# Antibody side chains at a helical site on RecX

The target was the regulatory protein RecX from Pseudomonadaceae, a member of a bacterial family that modulates the recombinase RecA.

Target sequence: MPDQILFKPGNPDDKPVKQQLLEAEARSWIRRGYRTTERLEALKALLREKKRPESNISTLVEEMRRQWLRRGEWLS

The site was mostly helical, with a short loop alongside, and the binder was an antibody Fv.

Starting heavy-chain and light-chain sequences: VH: EVQLVESGGGLVQPGGSLRLSCAASGFTFSNYIMNWVRQAPGKGLEWVSWIYLNGGSTYYADSVKGRFTISRDNAKNSLSLQMNSLRDEDTAVYYCARTDLLSPESGMDVWGQGTTVTVSS VL: DIQMTQSPSSVSASVGDRVTITCRASQGIVFWPAWYQQKPGKAPKFLIYAASRLKSGVPSRFSGSGSGTDFTLTISSLQPEDFATYYCLQDGSNGLTFGGGTKVEIK

Folding the sequences together gives this model.
């Protein structure tokens, strides 16, 4: 499960590039309005059409939920 | 061993003030969003407020906005709720709860046992 | 903002029964609701996140499902320790909203 690879808040400069890119993509989808249940199902369908593996889709959606919880850091 | 303990509840007249505290132990307090949630006698849960890790972002339910102030002191592992202009409808058990930002199981995973506030003439 | 309507408000059930609790949002919610269990005189306990994901240590008889505005919590075979009140919770732009609760009582 991708939940075994998590970063703690407060250490942004210690993140691997892979995690930084994941967070950036998650924030981008949220800014584009992909944060309601209907829109998230549409996003999953879009990513399946583009042949992203299910584990990759699941990891992204879980990161989107975490970035929503952390929205005070980055969402204006 | 992870613990949250609320204190500061009591009886107060309408228009009065109280300050609630929540003492945290057994975890790195500064890594968590902290919440206040209340429950009026015989009623359901009502979220009251949350405060971000360093205190920079705060949010309030409309029912308490302008009257209640959430704050935290990360050096003391302490969460507070200053309640002013209290009303009868503020009578409730007040819980503090943490929200885990590090786990995919994010939610209010640890709660205190509550402190009772009674607003009565 | 968003209203969360739980139904039923209470249900009488026997040990072994299947119990289904529904939570309906007045409009599309941000992500999926969480579910909490509360026993009398105790603080709530976190059960389910992301509509259907069980928190570690929660028995497999609990399941969550749903999408859009309609979400359910199901207890497949009710046990004595499951008699409690259950709440759904959503995370909106400006805060959290609990449903009104569903009390599961001994028949």
């Amino acid at each position: 499960m991708p939940d075994q690879i998590l970063f703690k808040p407060g250490n942004p400069d210690d993140k691997p590039v892979k995690q930084q890119l994941l967070e950036a993509e998650a924030r981008s989808w949220i800014r584009r309005g992909y944060r309601t249940t209907e829109r998230l199902e549409a996003l999953k369908a879009l990513l399946r059409e583009k042949k992203r593996p299910e584990s990759n889709i699941s990891t992204l959606v879980e990161e989107m939920r975490r970035q929503w919880l952390r929205r005070g850091e980055w969402l204006s | 061993e992870v613990q949250l303990v609320e204190s500061g509840g009591g009886l107060v007249q309408p228009g009065g003030s109280l300050r609630l505290s929540c003492a945290a132990s057994g975890f790195t307090f500064s890594n968590y969003i902290m919440n206040w949630v209340r429950q009026a006698p015989g009623k359901g849960l009502e979220w009251v407020s949350w405060i971000y890790l360093n205190g920079g972002s705060t949010y309030y339910a409309d029912s308490v906005k302008g009257r209640f102030t959430i704050s935290r002191d990360n050096a003391k592992n302490s969460l507070s709720l200053q309640m002013n202009s209290l009303r009868d409808e503020d009578t409730a058990v007040y819980y503090c709860a943490r929200t885990d930002l590090l786990s995919p199981e994010s939610g209010m995973d640890v709660w205190g046992q509550g402190t009772t506030v009674t607003v009565s003439s | 903002d968003i209203q969360m309507t739980q139904s039923p408000s209470s249900v009488s059930a026997s040990v072994g029964d299947r119990v289904t609790i529904t939570c309906r949002a007045s409009q599309g919610i941000v992500f999926w609701p969480a579910w909490y269990q509360q026993k009398p005189g105790k603080a709530p306990k976190f059960l389910i996140y992301a509509a259907s994901r069980l928190k570690s240590g929660v028995p497999s008889r609990f399941s969550g499902s749903g999408s859009g505005t309609d979400f359910t919590l199901t207890i497949s075979s009710l046990q004595p320790e499951d008699f409690a009140t259950y709440y759904c919770l959503q995370d909106g732009s400006n805060g959290l909203t609990f449903g009104g609760g569903t009390k599961v009582e001994i028949k």

Residues are numbered sequentially along each chain, not by an antibody convention. On the target, the site included loop residues Y34 to T36, nearby T37 and L40, and helical residues between V61 and E73. All structures and effects described here came from computation, and none was measured. Each round was compared with the reference, meaning the best design up to that point.

## CDR-H2, CDR-H3 and CDR-L3

In round 1, heavy-chain S57Q + light-chain G92Y decreased the predicted affinity for the target. Both mutations enlarged small residues, in CDR-H2 and CDR-L3 respectively. Neither this variant nor the starting design could be placed reliably on RecX, so contacts could not explain the decline.

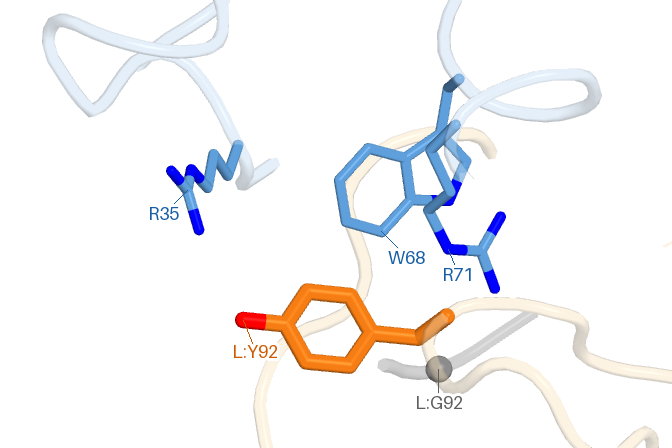
Light-chain G92Y, with the old residue in gray, the new side chain in orange, and target R35, W68 and R71 in blue. Only one of the repeated predictions is pictured each time, with dashes for its possible hydrogen bonds; the text goes by what most predictions agree on, which may be fewer bonds.

Following heavy-chain S57R in round 2, the target was expected to be bound about as well as by the reference. A long, positive side chain replaced a short hydroxyl-bearing one, but the binding geometry remained uncertain. The starting design stayed the reference.

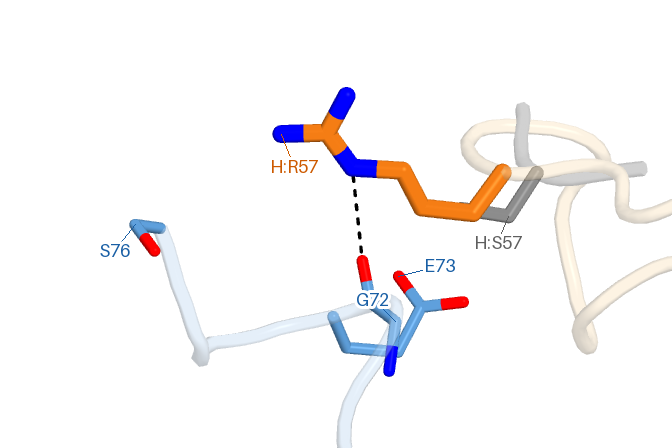
Heavy-chain S57R with target G72, E73 and S76.

Round 3, heavy-chain L102Q, was predicted to be affinity-enhancing. The complex now had a credible arrangement, although the new CDR-H3 glutamine only grazed target P9. A polar amide may have suited this peripheral position better than leucine, but so faint a contact did not explain the gain. The mutation was carried forward.

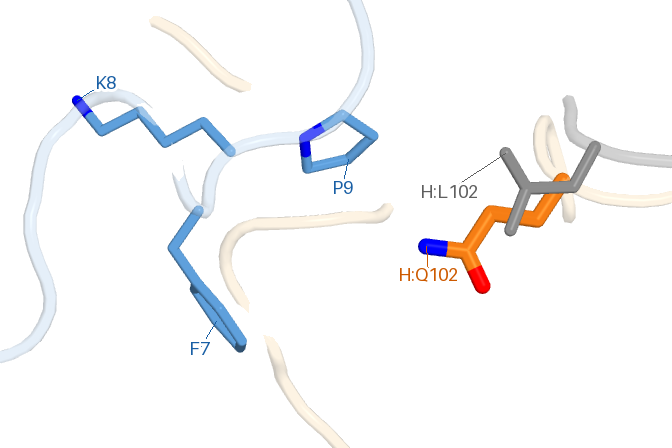
Heavy-chain L102Q with target F7, K8 and P9.

In round 4, heavy-chain S57R on the new reference was computed to leave the antibody about as able to bind. Serine had rested against target G72 and hydrogen-bonded to its backbone. Arginine kept the packing but bonded to the backbone of target L75 instead, apparently an even trade. Serine was retained.

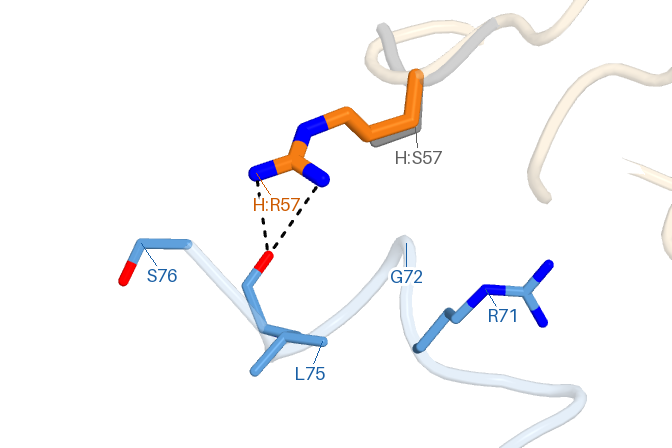
Heavy-chain S57R with target R71, G72, L75 and S76.

With light-chain L96P in place in round 5, the binder was predicted to outperform the reference by a wide margin. Neither residue at this CDR-L3 position touched the target consistently. Elsewhere, heavy-chain Y52 lost its packing against target L69, and light-chain R53 approached the similarly charged target R65. These shifts did not account for the improvement. Proline restricts backbone rotation, so it may have helped shape the loop. The variant became the reference.

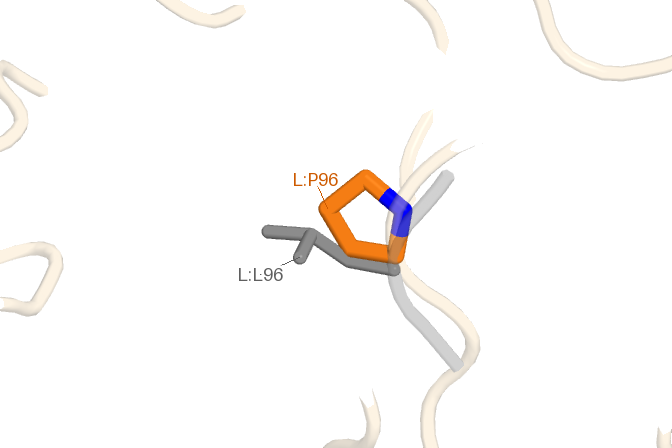
Light-chain L96P, with no target residue near enough to be shown.

In round 6, heavy-chain S57D + light-chain S93R sharply decreased the modelled affinity. Aspartate stayed against target G72 but lost serine's hydrogen bond, while the new arginine only skimmed target W68, R71, L75 and S76. Heavy-chain I33, W50 and T99 all lost their packing with target L69. Poorer burial of that leucine may have mattered, but neither mutation could be blamed alone, and both were dropped.

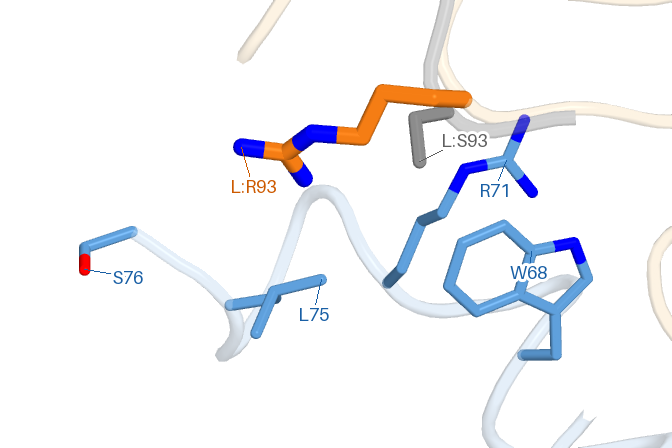
Light-chain S93R with target W68, R71, L75 and S76.

Following heavy-chain Y52K in round 7, RecX was expected to be bound far less well than by the reference. The CDR-H2 tyrosine had hydrogen-bonded to the backbone of target L69 and G72 and lain against R70 and G72. With lysine, no dependable binding geometry emerged. A flexible cation was probably a poor substitute for a flat ring and hydroxyl beside an arginine. Tyrosine was kept.

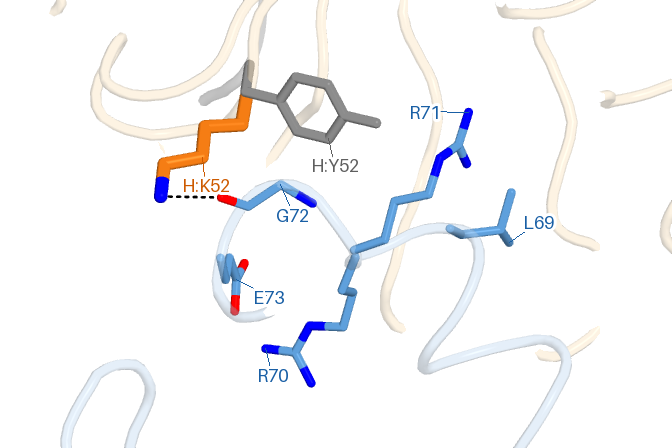
Heavy-chain Y52K with target residues L69 through E73.

## The loops around target R65 and W68

Round 8, heavy-chain S57G + light-chain F31Y, was predicted to be strongly affinity-reducing. In CDR-L1, F31 had nestled among target R35, L40, M64, R65 and W68, with a backbone-to-backbone hydrogen bond to R35. Tyrosine kept only the W68 packing, perhaps because its hydroxyl fitted badly there. Glycine also gave up serine's contacts with target G72, so the cost could not be apportioned. Neither mutation was kept.

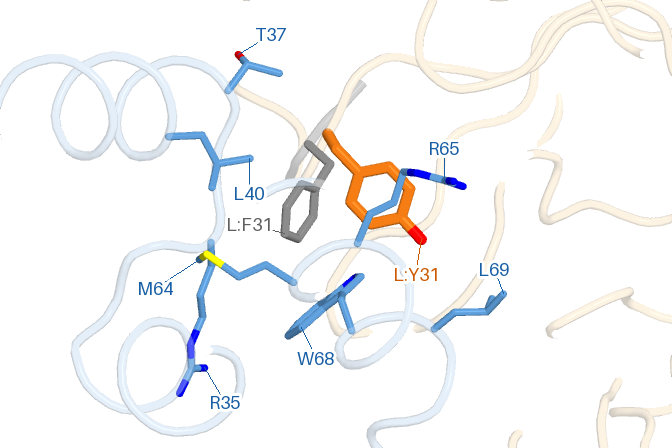
Light-chain F31Y with target residues including R35, L40, M64, R65 and W68.

In round 9, light-chain D91Y was computed to leave the antibody much less able to bind. The CDR-L3 aspartate had formed a salt bridge with target R71, while its backbone hydrogen-bonded to target W68. Tyrosine lost both and settled against target L69, which no longer packed with heavy-chain I33 or T99. The added bulk apparently could not replace the polar pairing, and aspartate stayed.

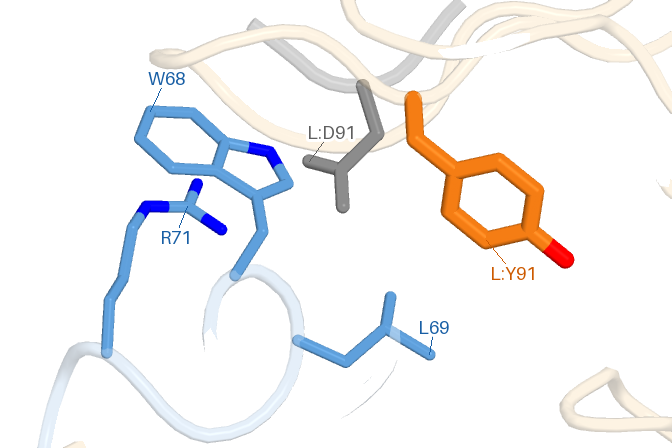
Light-chain D91Y with target W68, L69 and R71.

With light-chain A50W + R53Y in place in round 10, the binder fell far below the reference in predicted binding. In CDR-L2, tryptophan lay against target R65 as alanine had, but tyrosine forfeited arginine's salt bridge to target E62 and hardly reached R65. Heavy-chain P104 and S106 also lost their hydrogen bonds to target R65. Crowding, the missing charge pair or both could have been responsible. The pair was discarded.

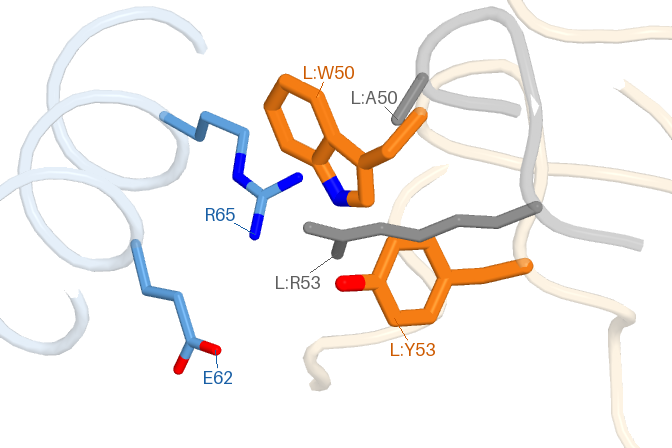
Light-chain A50W + R53Y with target E62 and R65.

In round 11, the heavy-chain S106R variant's predicted affinity dropped steeply. The CDR-H3 serine had hydrogen-bonded to target R65. Arginine gained a salt bridge with target E62 and packing against R66 and L69, but lost that bond and brought its charge close to target R65 and R66. Repulsion and the lost bond plausibly outweighed the new contacts, and serine remained.

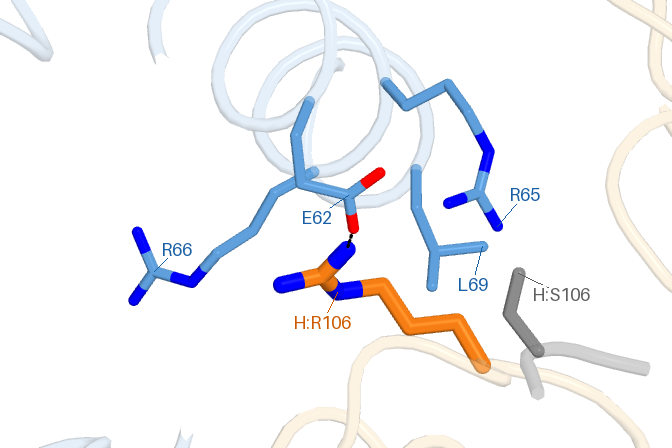
Heavy-chain S106R with target E62, R65, R66 and L69.

Following light-chain W32H in round 12, much weaker binding was expected than with the reference. The CDR-L1 tryptophan had spanned target L40, V61 and R65, whereas histidine lay against only target T37. Neighbouring light-chain F31 also lost its backbone bond to target R35. The smaller, more polar ring seemed unable to cover this largely hydrophobic patch, and it was not adopted.

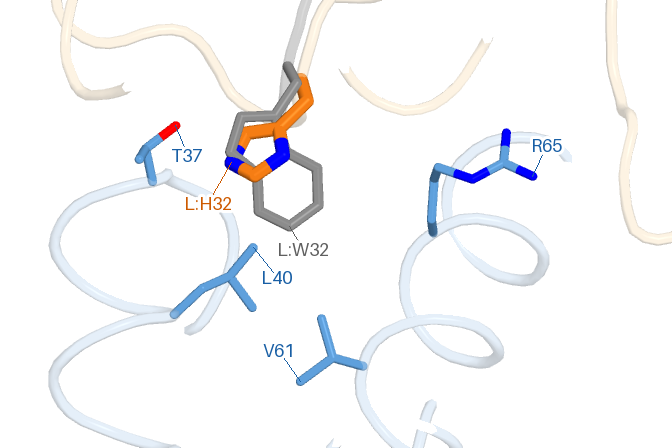
Light-chain W32H with target T37, L40, V61 and R65.

## The surfaces facing target R35 and L69

Round 13, heavy-chain I33L + light-chain S93E, was predicted to be affinity-enhancing. The CDR-L3 serine had only brushed target W68 and R71, whereas glutamate formed a salt bridge with target R35. In CDR-H1, leucine touched target L69 more lightly than isoleucine had. Heavy-chain L101 gained a backbone hydrogen bond to target R70, and light-chain Y49 gained packing against target R65. The new charge pair was a plausible contributor, although neither mutation was tested alone. Both entered the reference.

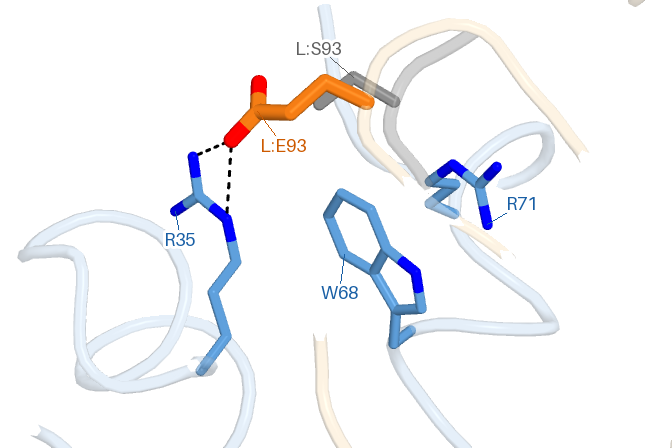
Light-chain S93E with target R35, W68 and R71.

In round 14, heavy-chain T99R + D100E was computed to leave the antibody far less able to bind. Arginine preserved threonine's packing with target L69 but put positive charge near target R65, which lost its contacts with heavy-chain S106 and light-chain Y49. Neither acid at position 100 engaged the target steadily. Repulsion was again a reasonable inference, though D100E might have altered CDR-H3 indirectly. The reference was unchanged.

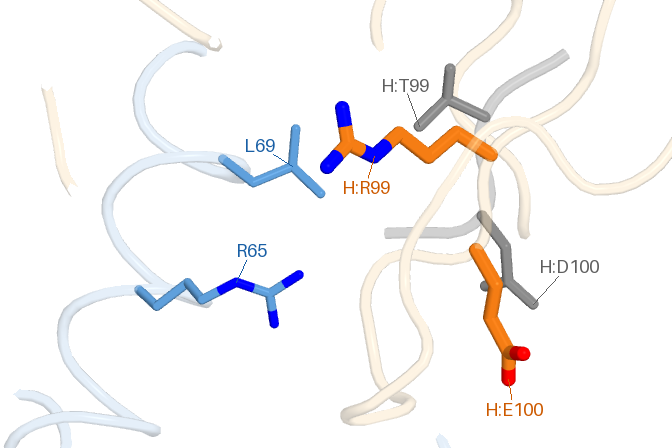
Heavy-chain T99R + D100E with target R65 and L69.

With heavy-chain Y59G + light-chain F31N in place in round 15, the binder was predicted to underperform the reference. Glycine removed a CDR-H2 ring that had rested on target G72. Asparagine still met target R65 and W68 but lacked phenylalanine's contacts with R35, L40 and M64. Either loss of aromatic surface could have contributed, and both mutations were set aside.

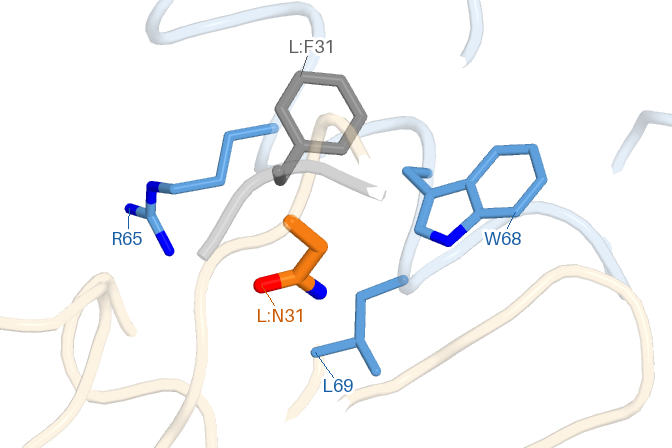
Light-chain F31N with target R65, W68 and L69, the old binder overlaid on the new pose.

In round 16, light-chain D91L decreased the modelled affinity. Leucine packed against target W68 and L69, and new backbone hydrogen bonds appeared elsewhere. However, aspartate's salt bridge to target R71 and its backbone bond to W68 vanished, as did packing by heavy-chain W50 and Y59. Together with D91Y, this suggested that the position favored charge pairing over hydrophobic contact. Aspartate was again retained.

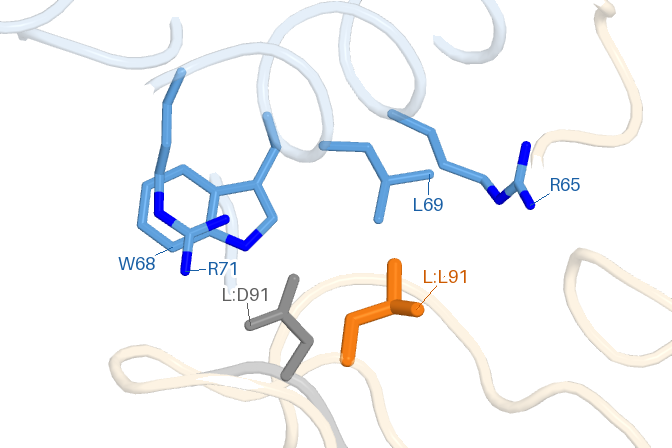
Light-chain D91L with target R65, W68, L69 and R71.

Following heavy-chain P104T + light-chain F31M in round 17, the target was expected to be bound less well than by the reference. In CDR-H3, threonine preserved proline's backbone hydrogen bond to target R65. Methionine lay against target R35 and W68 but lost the packing with L40, M64 and R65 and the backbone bond to R35. A flexible chain may have filled this space less well than a ring, although a cost from removing proline could not be excluded. Neither mutation was carried forward.

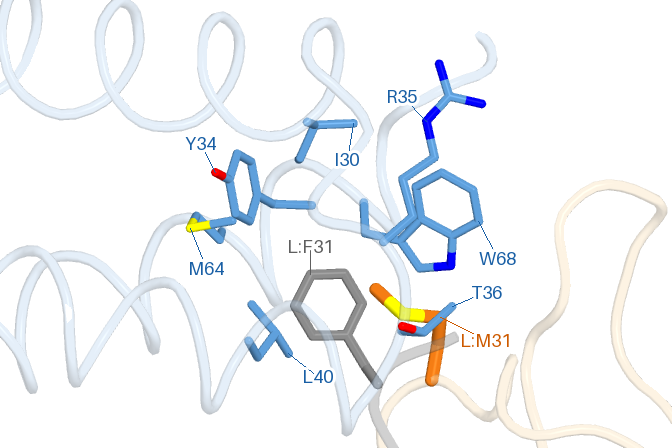
Light-chain F31M with target residues including R35, L40, M64 and W68.

Round 18, heavy-chain L101Y + light-chain G92A, was predicted to be strongly affinity-reducing. The CDR-H3 tyrosine kept leucine's packing with target L69 and R70, exchanging a backbone hydrogen bond to R70 for a bond to target E73. The CDR-L3 alanine kept glycine's backbone bond to target R71, while light-chain Y49 lost its packing with target R65. These modest changes did not readily explain so large a decline. The reference stood.

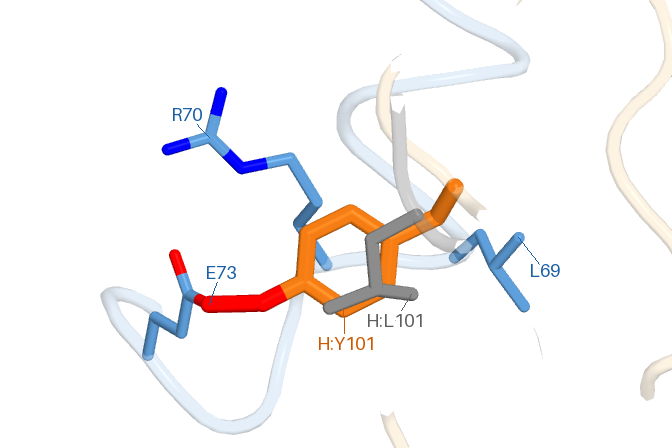
Heavy-chain L101Y with target L69, R70 and E73.

## The interface as a whole

The best design was the round 13 variant, carrying heavy-chain I33L + L102Q and light-chain S93E + L96P. It ranked far above the start in predicted binding, and its interface was modelled with confidence.

Final sequences: VH: EVQLVESGGGLVQPGGSLRLSCAASGFTFSNYLMNWVRQAPGKGLEWVSWIYLNGGSTYYADSVKGRFTISRDNAKNSLSLQMNSLRDEDTAVYYCARTDLQSPESGMDVWGQGTTVTVSS VL: DIQMTQSPSSVSASVGDRVTITCRASQGIVFWPAWYQQKPGKAPKFLIYAASRLKSGVPSRFSGSGSGTDFTLTISSLQPEDFATYYCLQDGENGPTFGGGTKVEIK

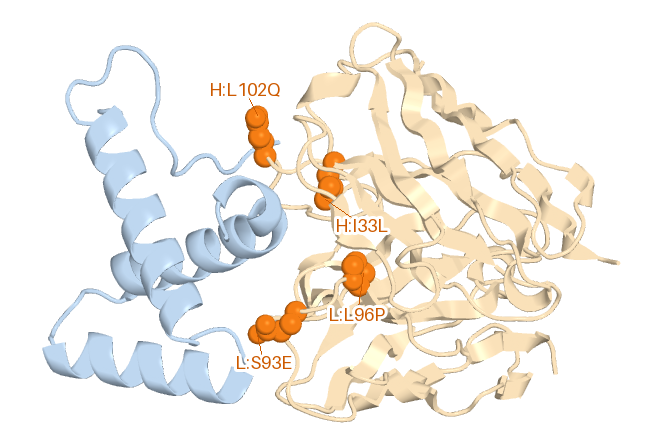
The final complex, with the target in pale blue, the binder in pale orange, and side chains that differ from the start as orange spheres.

Against this arginine-rich site, the predictions favored acids at light-chain 91 and 93, paired with target R71 and R35. Light-chain R53 supplied a partner for target E62, but further arginines near target R65, at heavy-chain 99 or 106, accompanied large predicted losses. The preferred surroundings for target R65 included a small hydrogen-bonding serine at heavy-chain 106 and a compact alanine at light-chain 50.

The predictions also favored particular rings. Light-chain F31 and W32 covered the patch formed by target L40, M64, R65 and W68, while heavy-chain Y52 bonded to the target backbone at L69 and G72. Heavy-chain W50, T99 and L101 surrounded target L69, and heavy-chain 57 tolerated serine or arginine, each able to bond to the target backbone. Away from the main contacts, proline at light-chain 96 and glutamine at heavy-chain 102 were each preferred to leucine.

Overall, the modelled results favored preserving that aromatic fit and matching the target's charges. They argued against replacing the acid at light-chain 91 with hydrophobic bulk, or adding bulk or positive charge beside target R65.